Target, cyanophage baseplate Pam3 plug gp18 domain-containing protein (Bacillota): MRDRIIVKKELIPYGFNIALGKDKFNMRFAYNKRADLFTVSLYRDGKLLCHAEPIVYGVPLFRDIYESGVFPMPDIVPLDESGQEQAVTWENFGETVFLTIDNGK

Starting antibody Fv: VH: QVQLVQSGAEVKKPGSSVKVSCKASGYTFTDYSMHWVRQAPGQGLEWMGEIFIVDGFADYNQRFKGRVTITADESTSTAYMELSSLRSEDTAVYYCARPNKKYGSSDMIWGQGTLVTVSS VL: DIVMTQTPLSLSVTPGQPASISCRSSQSLVNSYGNTFLHWYLQKPGQSPQLLIYEVSNRASGVPDRFSGSGSGTDFTLKISRVEAEDVGVYYCMQDFENPYTFGQGTKLEIK

The two are predicted to dock like this:
Amino acid sequence: MRDRIIVKKELIPYGFNIALGKDKFNMRFAYNKRADLFTVSLYRDGKLLCHAEPIVYGVPLFRDIYESGVFPMPDIVPLDESGQEQAVTWENFGETVFLTIDNGK
Amino acid sequence: QVQLVQSGAEVKKPGSSVKVSCKASGYTFTDYSMHWVRQAPGQGLEWMGEIFIVDGFADYNQRFKGRVTITADESTSTAYMELSSLRSEDTAVYYCARPNKKYGSSDMIWGQGTLVTVSS
Amino acid sequence: DIVMTQTPLSLSVTPGQPASISCRSSQSLVNSYGNTFLHWYLQKPGQSPQLLIYEVSNRASGVPDRFSGSGSGTDFTLKISRVEAEDVGVYYCMQDFENPYTFGQGTKLEIK
Repeated sequence: MRDRIIVKKELIPYGFNIALGKDKFNMRFAYNKRADLFTVSLYRDGKLLCHAEPIVYGVPLFRDIYESGVFPMPDIVPLDESGQEQAVTWENFGETVFLTIDNGK
Repeated sequence: QVQLVQSGAEVKKPGSSVKVSCKASGYTFTDYSMHWVRQAPGQGLEWMGEIFIVDGFADYNQRFKGRVTITADESTSTAYMELSSLRSEDTAVYYCARPNKKYGSSDMIWGQGTLVTVSS
Repeated sequence: DIVMTQTPLSLSVTPGQPASISCRSSQSLVNSYGNTFLHWYLQKPGQSPQLLIYEVSNRASGVPDRFSGSGSGTDFTLKISRVEAEDVGVYYCMQDFENPYTFGQGTKLEIK
């Protein structure tokens, strides 16, 4: 079972500081009601790295813009580890679908 | 060079509002958040809030309970802090501060400060 | 809110002698990954604050090695091994673990 980044959807839009490895990041979450789509913006050391990355089931965050030494090293993947869900939705985010941390397993 | 230049000192009456500006130069304004911190005379530092400029969202210190509004204008590279319903206790130097990526998120580049005096 | 408590609030030190400043937080500043969000600043007379130590023990660039930080959880210490005249000012501990970010009351360091 993977580690998880806990997002409290009731508080969105909001964010928090999180350390991933030795680097401190700030993640800021938003929700597009029309599209039923969560997004995350990523800051490293107060600098914006990515604005409004879509949180898509099974798709590692930041993969299209990844830079070694700049972005979080572990894959962050929105998943239901029980395998029951197929998408990230308002109803299931933080309930059955979580932002999981994949350390290369 | 990165610079944060704040508006000049202000004298205000209790119950009024003040809006302090912070003009940024020397970097891409949307790349960094902006903090506001104040320091009453002879007192320590108090964090007021932070705006994430590209997102337009601000996080506030609850102590100010709806009296503070932090905004930014991307077209002029200027951040603003507005404090309403002023009290004598709000007399302080108000700073804007931007994270300095050189040393991680805790290091800041500070504006010169803006003295706001609240007196009748 | 996380309360940051510094002791002492004032120090008067002979040049060349050591100094030590304590900071206690009302809650742990350690996240679930073991990182500690405690930092030390110096505000020299007439200046804005400048970073000395980040994440407990890491010196910012340009900070002399006579400054060191230590501690864990809720108890933290800034040490100056040999105080010099340029060290005069007010020292603050600060947490950015959670909103609102908070500072200690400050410790004023003076030369005897």

The site is mostly strands and their connecting loops. The heavy chain (HC) covers target Asn26, Arg28, Tyr43 and the stretch from Asp45 to Leu48, while the light chain (LC) lies near target Asn17, Ala19 and Lys24. Binder residues are marked HC or LC, and unmarked residues belong to the target. Numbering is sequential along each chain.

All structures and binding effects here come from computation rather than measurement. Each trial modifies the reference, meaning the best design so far.

## Trial 1

HC p.Val54His + HC p.Phe57Leu alters CDR-H2, where the valine touches Leu48 and His51 and the phenylalanine rests on Pro13. Predicted affinity improves greatly over the starting design, and the pair is carried forward.

HC His54 lies against Arg28 and His51 and hydrogen-bonds to Ser41 and Tyr43, while HC Leu57 keeps the Pro13 contact. The binder also shifts, ending a close approach of like charges between HC Lys101 and Lys47. Better polar pairing and less repulsion may both help, but neither substitution can be credited alone.

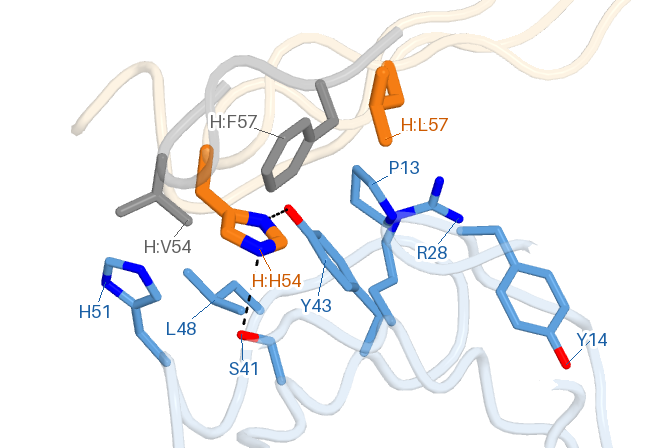
HC p.Val54His + HC p.Phe57Leu, with old side chains gray, new ones orange, and target residues including Pro13, Ser41 and Tyr43 blue. These views use one predicted model apiece and draw its polar contacts as dashes; the description keeps to bonds found in a majority of the models.

## Trial 2

HC p.Ser33Ala + HC p.Phe52Met replaces a CDR-H1 serine whose backbone hydrogen-bonds to that of Gly46, and a CDR-H2 ring lying across Asn26, Arg28 and Tyr43. Modelled target engagement is sharply reduced, so the reference stays.

No reliable bound arrangement emerges. Flexible methionine may be a poor replacement for a flat ring, though the alanine could also be responsible.

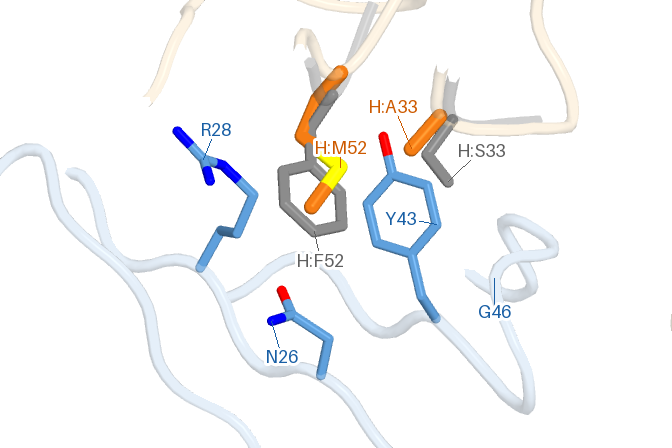
HC p.Ser33Ala + HC p.Phe52Met with Asn26, Arg28, Tyr43 and Gly46.

## Trial 3

In HC p.Asp31Pro + LC p.Tyr33Phe, the outgoing CDR-H1 aspartate shares a backbone hydrogen bond with Leu48, and the CDR-L1 tyrosine touches Ala19 and Gly21. With this pair included, the binder is expected to underperform the reference.

HC Pro31 keeps the backbone bond and packs against Leu48, but LC Phe33 only grazes Leu20. The cost may come from looser light-chain packing or from proline constraining its loop.

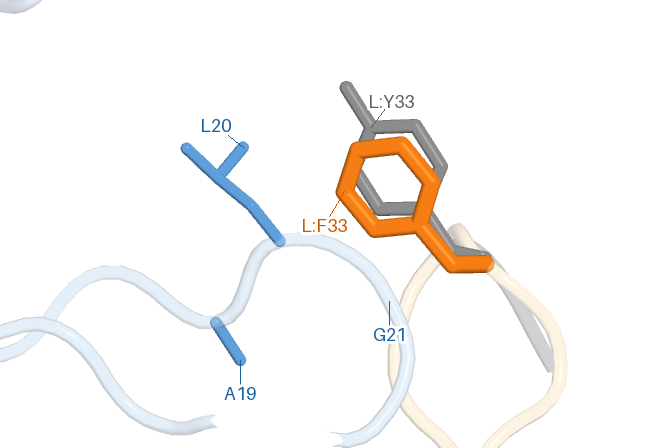
LC p.Tyr33Phe beside Ala19, Leu20 and Gly21.

## Trial 4

HC p.Phe52Val + HC p.Ser105Asn changes the ring over Asn26, Arg28 and Tyr43, plus a CDR-H3 serine with no persistent contact. Under this variant, the computed interaction is strongly disfavoured.

The binder cannot be placed with confidence. Both variants lacking HC Phe52 fare badly, suggesting that its broad aromatic face matters, although each carries a second substitution.

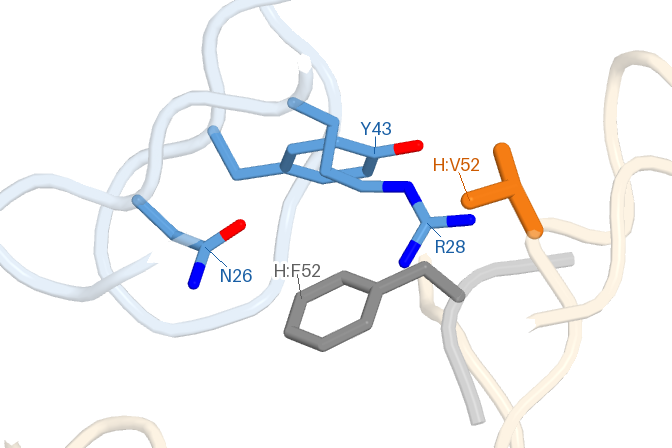
HC p.Phe52Val with Asn26, Arg28 and Tyr43.

## Trial 5

HC p.Ser33Asn changes only the serine whose backbone pairs with Gly46. The predicted verdict is strongly destabilizing for binding.

With no dependable complex to inspect, the reason is uncertain. Where the two backbones approach so closely, there may be too little room for asparagine's larger side chain.

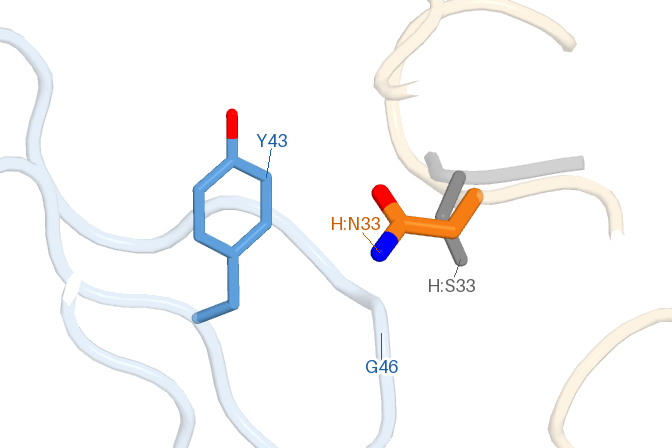
HC p.Ser33Asn near Tyr43 and Gly46.

## Trial 6

LC p.Asn31Tyr replaces a CDR-L1 asparagine that just brushes Ala19. The binder carrying it is predicted to outperform the reference, and takes its place.

LC Tyr31 settles against Ala19. Its ring probably covers the alanine's methyl group better than a short, polar amide can.

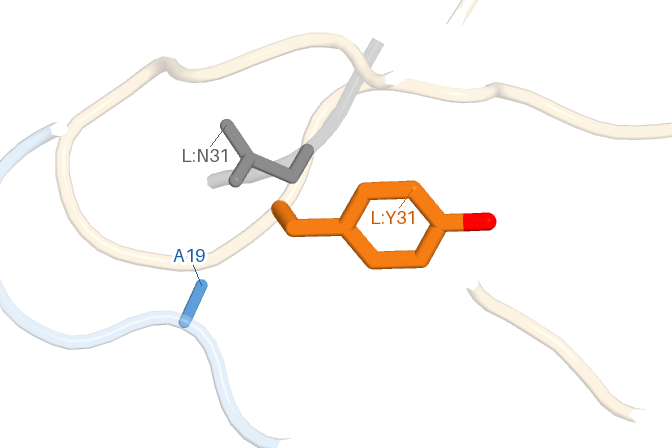
LC p.Asn31Tyr beside Ala19.

## Trial 7

HC p.Asp31Ser + HC p.Lys101Gly removes two charges: the aspartate backbone-bonded to Leu48 and a CDR-H3 lysine with no lasting contact. Computed affinity improves, making this the new reference.

HC Ser31 retains the bond, HC Gly101 grazes Lys47, and HC Tyr103 gains packing against Leu49 and Val70. LC Asp96 loses its salt bridge to Lys24, and LC Tyr101 its hydrogen bond to Asn17. Glycine may let CDR-H3 settle onto the hydrophobic patch, though this trial does not separate the substitutions.

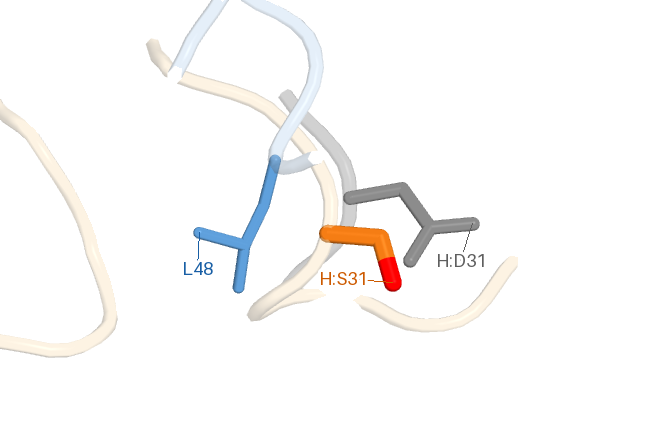
HC p.Asp31Ser beside Leu48.

## Trial 8

LC p.Phe37Tyr adds a hydroxyl to a CDR-L1 ring resting on Lys24. Predicted engagement is comparable to that of the reference, which stays.

LC Tyr37 keeps the packing and hydrogen-bonds to the Lys24 backbone. That bond may only repay the cost of taking the hydroxyl out of water.

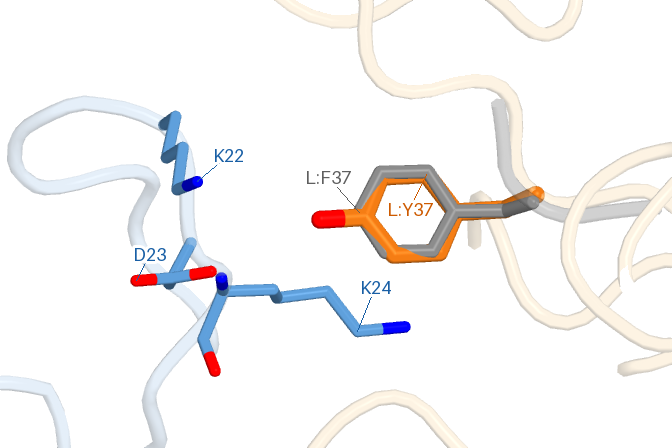
LC p.Phe37Tyr with Lys22, Asp23 and Lys24.

## Trial 9

HC p.Gly101Trp + HC p.Ser105Asn enlarges CDR-H3 residues that lightly touch Lys47 and Asp45, respectively. With both included, the binder is expected to track the reference closely, and neither is kept.

HC Trp101 contacts Asp45, Lys47 and Val70 and hydrogen-bonds to the Arg44 backbone, while HC Asn105 stays peripheral. However, HC Tyr103 loses Lys47 and Leu49, and HC Gly104 loses its bond to Asp45. The gains and losses appear to cancel.

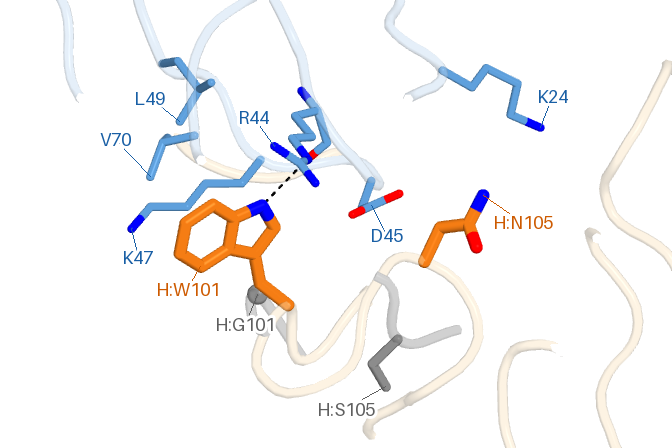
HC p.Gly101Trp + HC p.Ser105Asn with Arg44, Asp45, Lys47 and Val70.

## Trial 10

LC p.Phe97Leu replaces a CDR-L3 ring in marginal contact with Lys24. Interaction with the target is predicted to be disfavoured.

The leucine touches Lys24 just as lightly, so the contacts do not explain the decline.

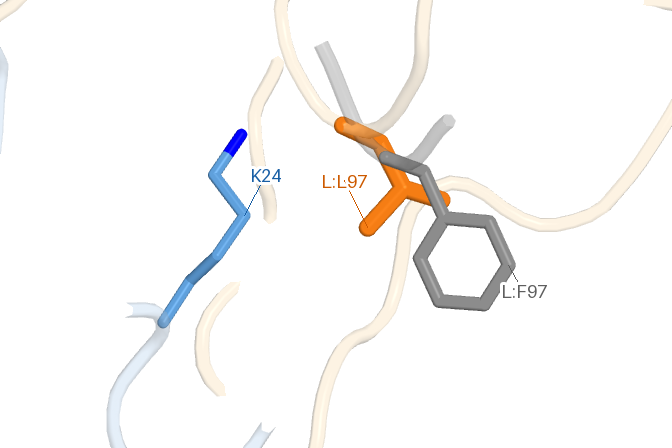
LC p.Phe97Leu near Lys24.

## Trial 11

HC p.Ser31Asn + HC p.Tyr32Leu alters CDR-H1, where the serine backbone pairs with Leu48 and the tyrosine lies along Lys47. The change is modelled as destabilizing for binding.

Both contacts survive, while HC Asp59 gains a salt bridge to Arg28 and LC Tyr101 a hydrogen bond to Asn17. These contacts leave the loss unexplained, although leucine may cover the lysine less well than a ring does.

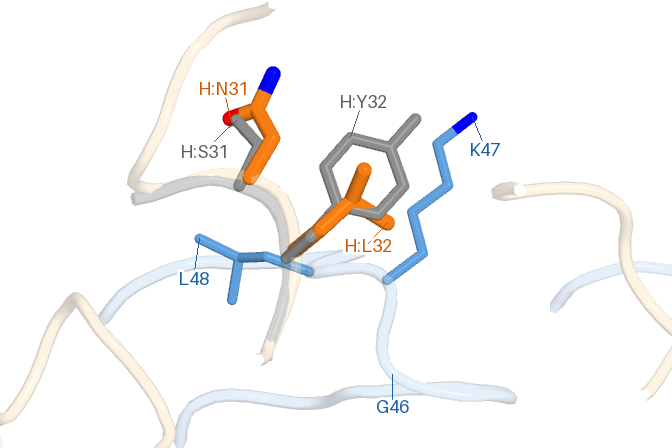
HC p.Ser31Asn + HC p.Tyr32Leu with Gly46, Lys47 and Leu48.

## Trial 12

HC p.His54Val restores the starting valine, removing a histidine that touches Arg28 and His51 and hydrogen-bonds to Ser41 and Tyr43. Predicted affinity is retained, and the reference is unchanged.

HC Val54 contacts Leu48 and His51. Neighbouring HC Asp55 gives up its Arg28 salt bridge and takes over the bonds to Ser41 and Tyr43, which probably compensates.

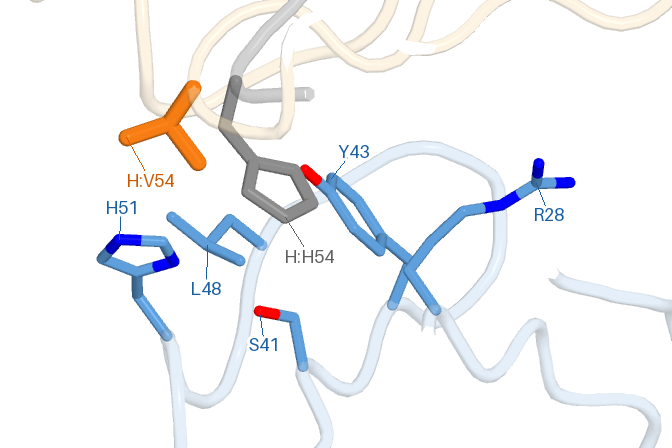
HC p.His54Val with Ser41, Tyr43, Leu48 and His51.

## Trial 13

HC p.Ser31Asp + HC p.His54Val reverts both the serine paired with Leu48 and the histidine bonded to Ser41 and Tyr43. Computed engagement is comparable to that of the reference, which remains.

The Leu48 backbone bond persists, and HC Asp55 again serves both target hydroxyls. Aspartate at HC 31 brings no evident cost here, hinting that the gain in trial 7 owes more to HC Gly101.

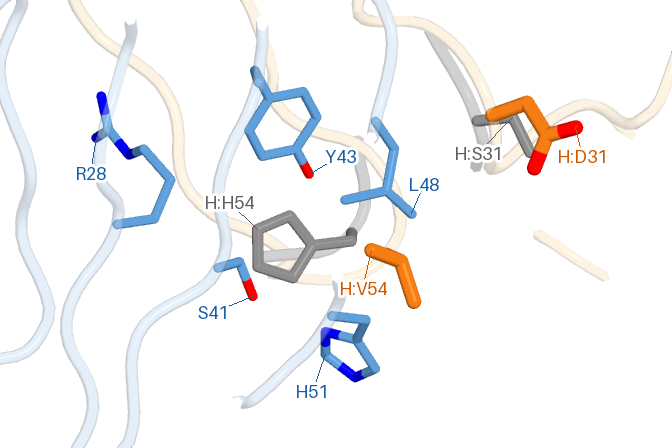
HC p.Ser31Asp + HC p.His54Val with Arg28, Ser41, Tyr43 and Leu48.

## Trial 14

HC p.His54Val + LC p.Phe37Tyr changes the histidine at Ser41 and Tyr43 together with the ring on Lys24. With this pair, predicted binding stays close to the reference, so it is not adopted.

HC Asp55 takes over the hydrogen bonds once more, and LC Tyr37 rests on Lys24 without bonding to its backbone. These individually neutral substitutions seem to offer each other no help.

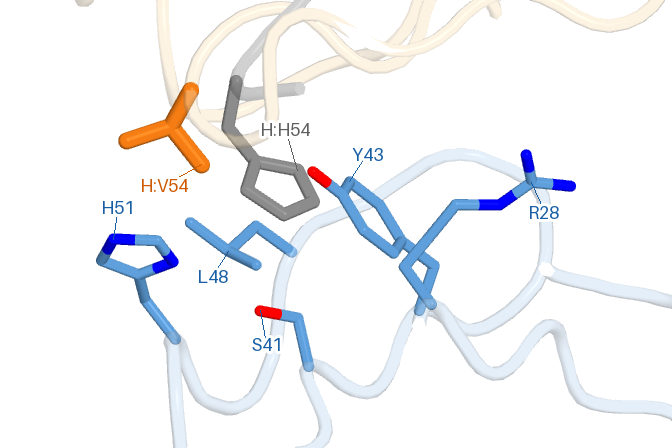
HC p.His54Val among Arg28, Ser41, Tyr43 and His51.

## Trial 15

HC p.Gly104Tyr + LC p.Asp96Tyr replaces CDR-H3 and CDR-L3 residues whose backbones hydrogen-bond to Asp45 and Lys24, respectively. The modelled interaction is essentially unaffected, and the reference stands.

HC Tyr104 finds no stable contact, whereas LC Tyr96 keeps its bond and adds packing against Lys24. These effects, with several contact exchanges elsewhere, plausibly balance.

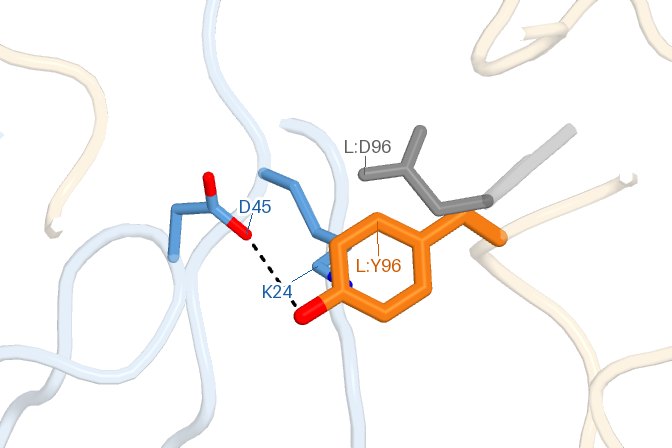
LC p.Asp96Tyr with Lys24 and Asp45.

## Final design

The best design comes from trial 7 and is predicted to bind far better than the start. It carries HC p.Asp31Ser + HC p.Val54His + HC p.Phe57Leu + HC p.Lys101Gly + LC p.Asn31Tyr.

Final sequence: VH: QVQLVQSGAEVKKPGSSVKVSCKASGYTFTSYSMHWVRQAPGQGLEWMGEIFIHDGLADYNQRFKGRVTITADESTSTAYMELSSLRSEDTAVYYCARPNGKYGSSDMIWGQGTLVTVSS VL: DIVMTQTPLSLSVTPGQPASISCRSSQSLVYSYGNTFLHWYLQKPGQSPQLLIYEVSNRASGVPDRFSGSGSGTDFTLKISRVEAEDVGVYYCMQDFENPYTFGQGTKLEIK

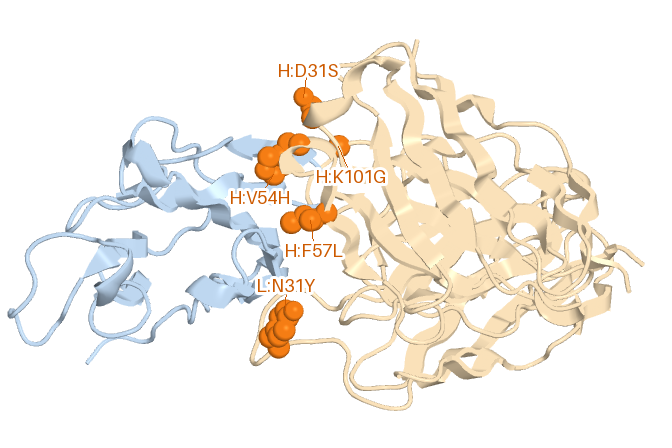
The final complex, with the target pale blue, the binder pale orange and side chains that differ from the start as orange spheres.

## What the predictions favour

The predictions favour a CDR-H1 backbone paired with Gly46 and Leu48, with a small serine at HC 33. Aromatic rings suit the surrounding surface: LC Tyr31 on Ala19 and, on less direct evidence, HC Phe52 across Asn26, Arg28 and Tyr43, HC Tyr32 on Lys47, and HC Tyr103 on Leu49 and Val70. Ser41 and Tyr43 appear to want a hydrogen-bond partner, which either HC His54 or HC Asp55 can supply. Near Lys47, an uncharged residue at HC 101 seems preferable to lysine.

The predictions argue against asparagine at HC 33, leucine at LC 97 and, more tentatively, losing the ring at HC 52. Extra bulk in CDR-H3 brings no predicted gain where it displaces existing contacts.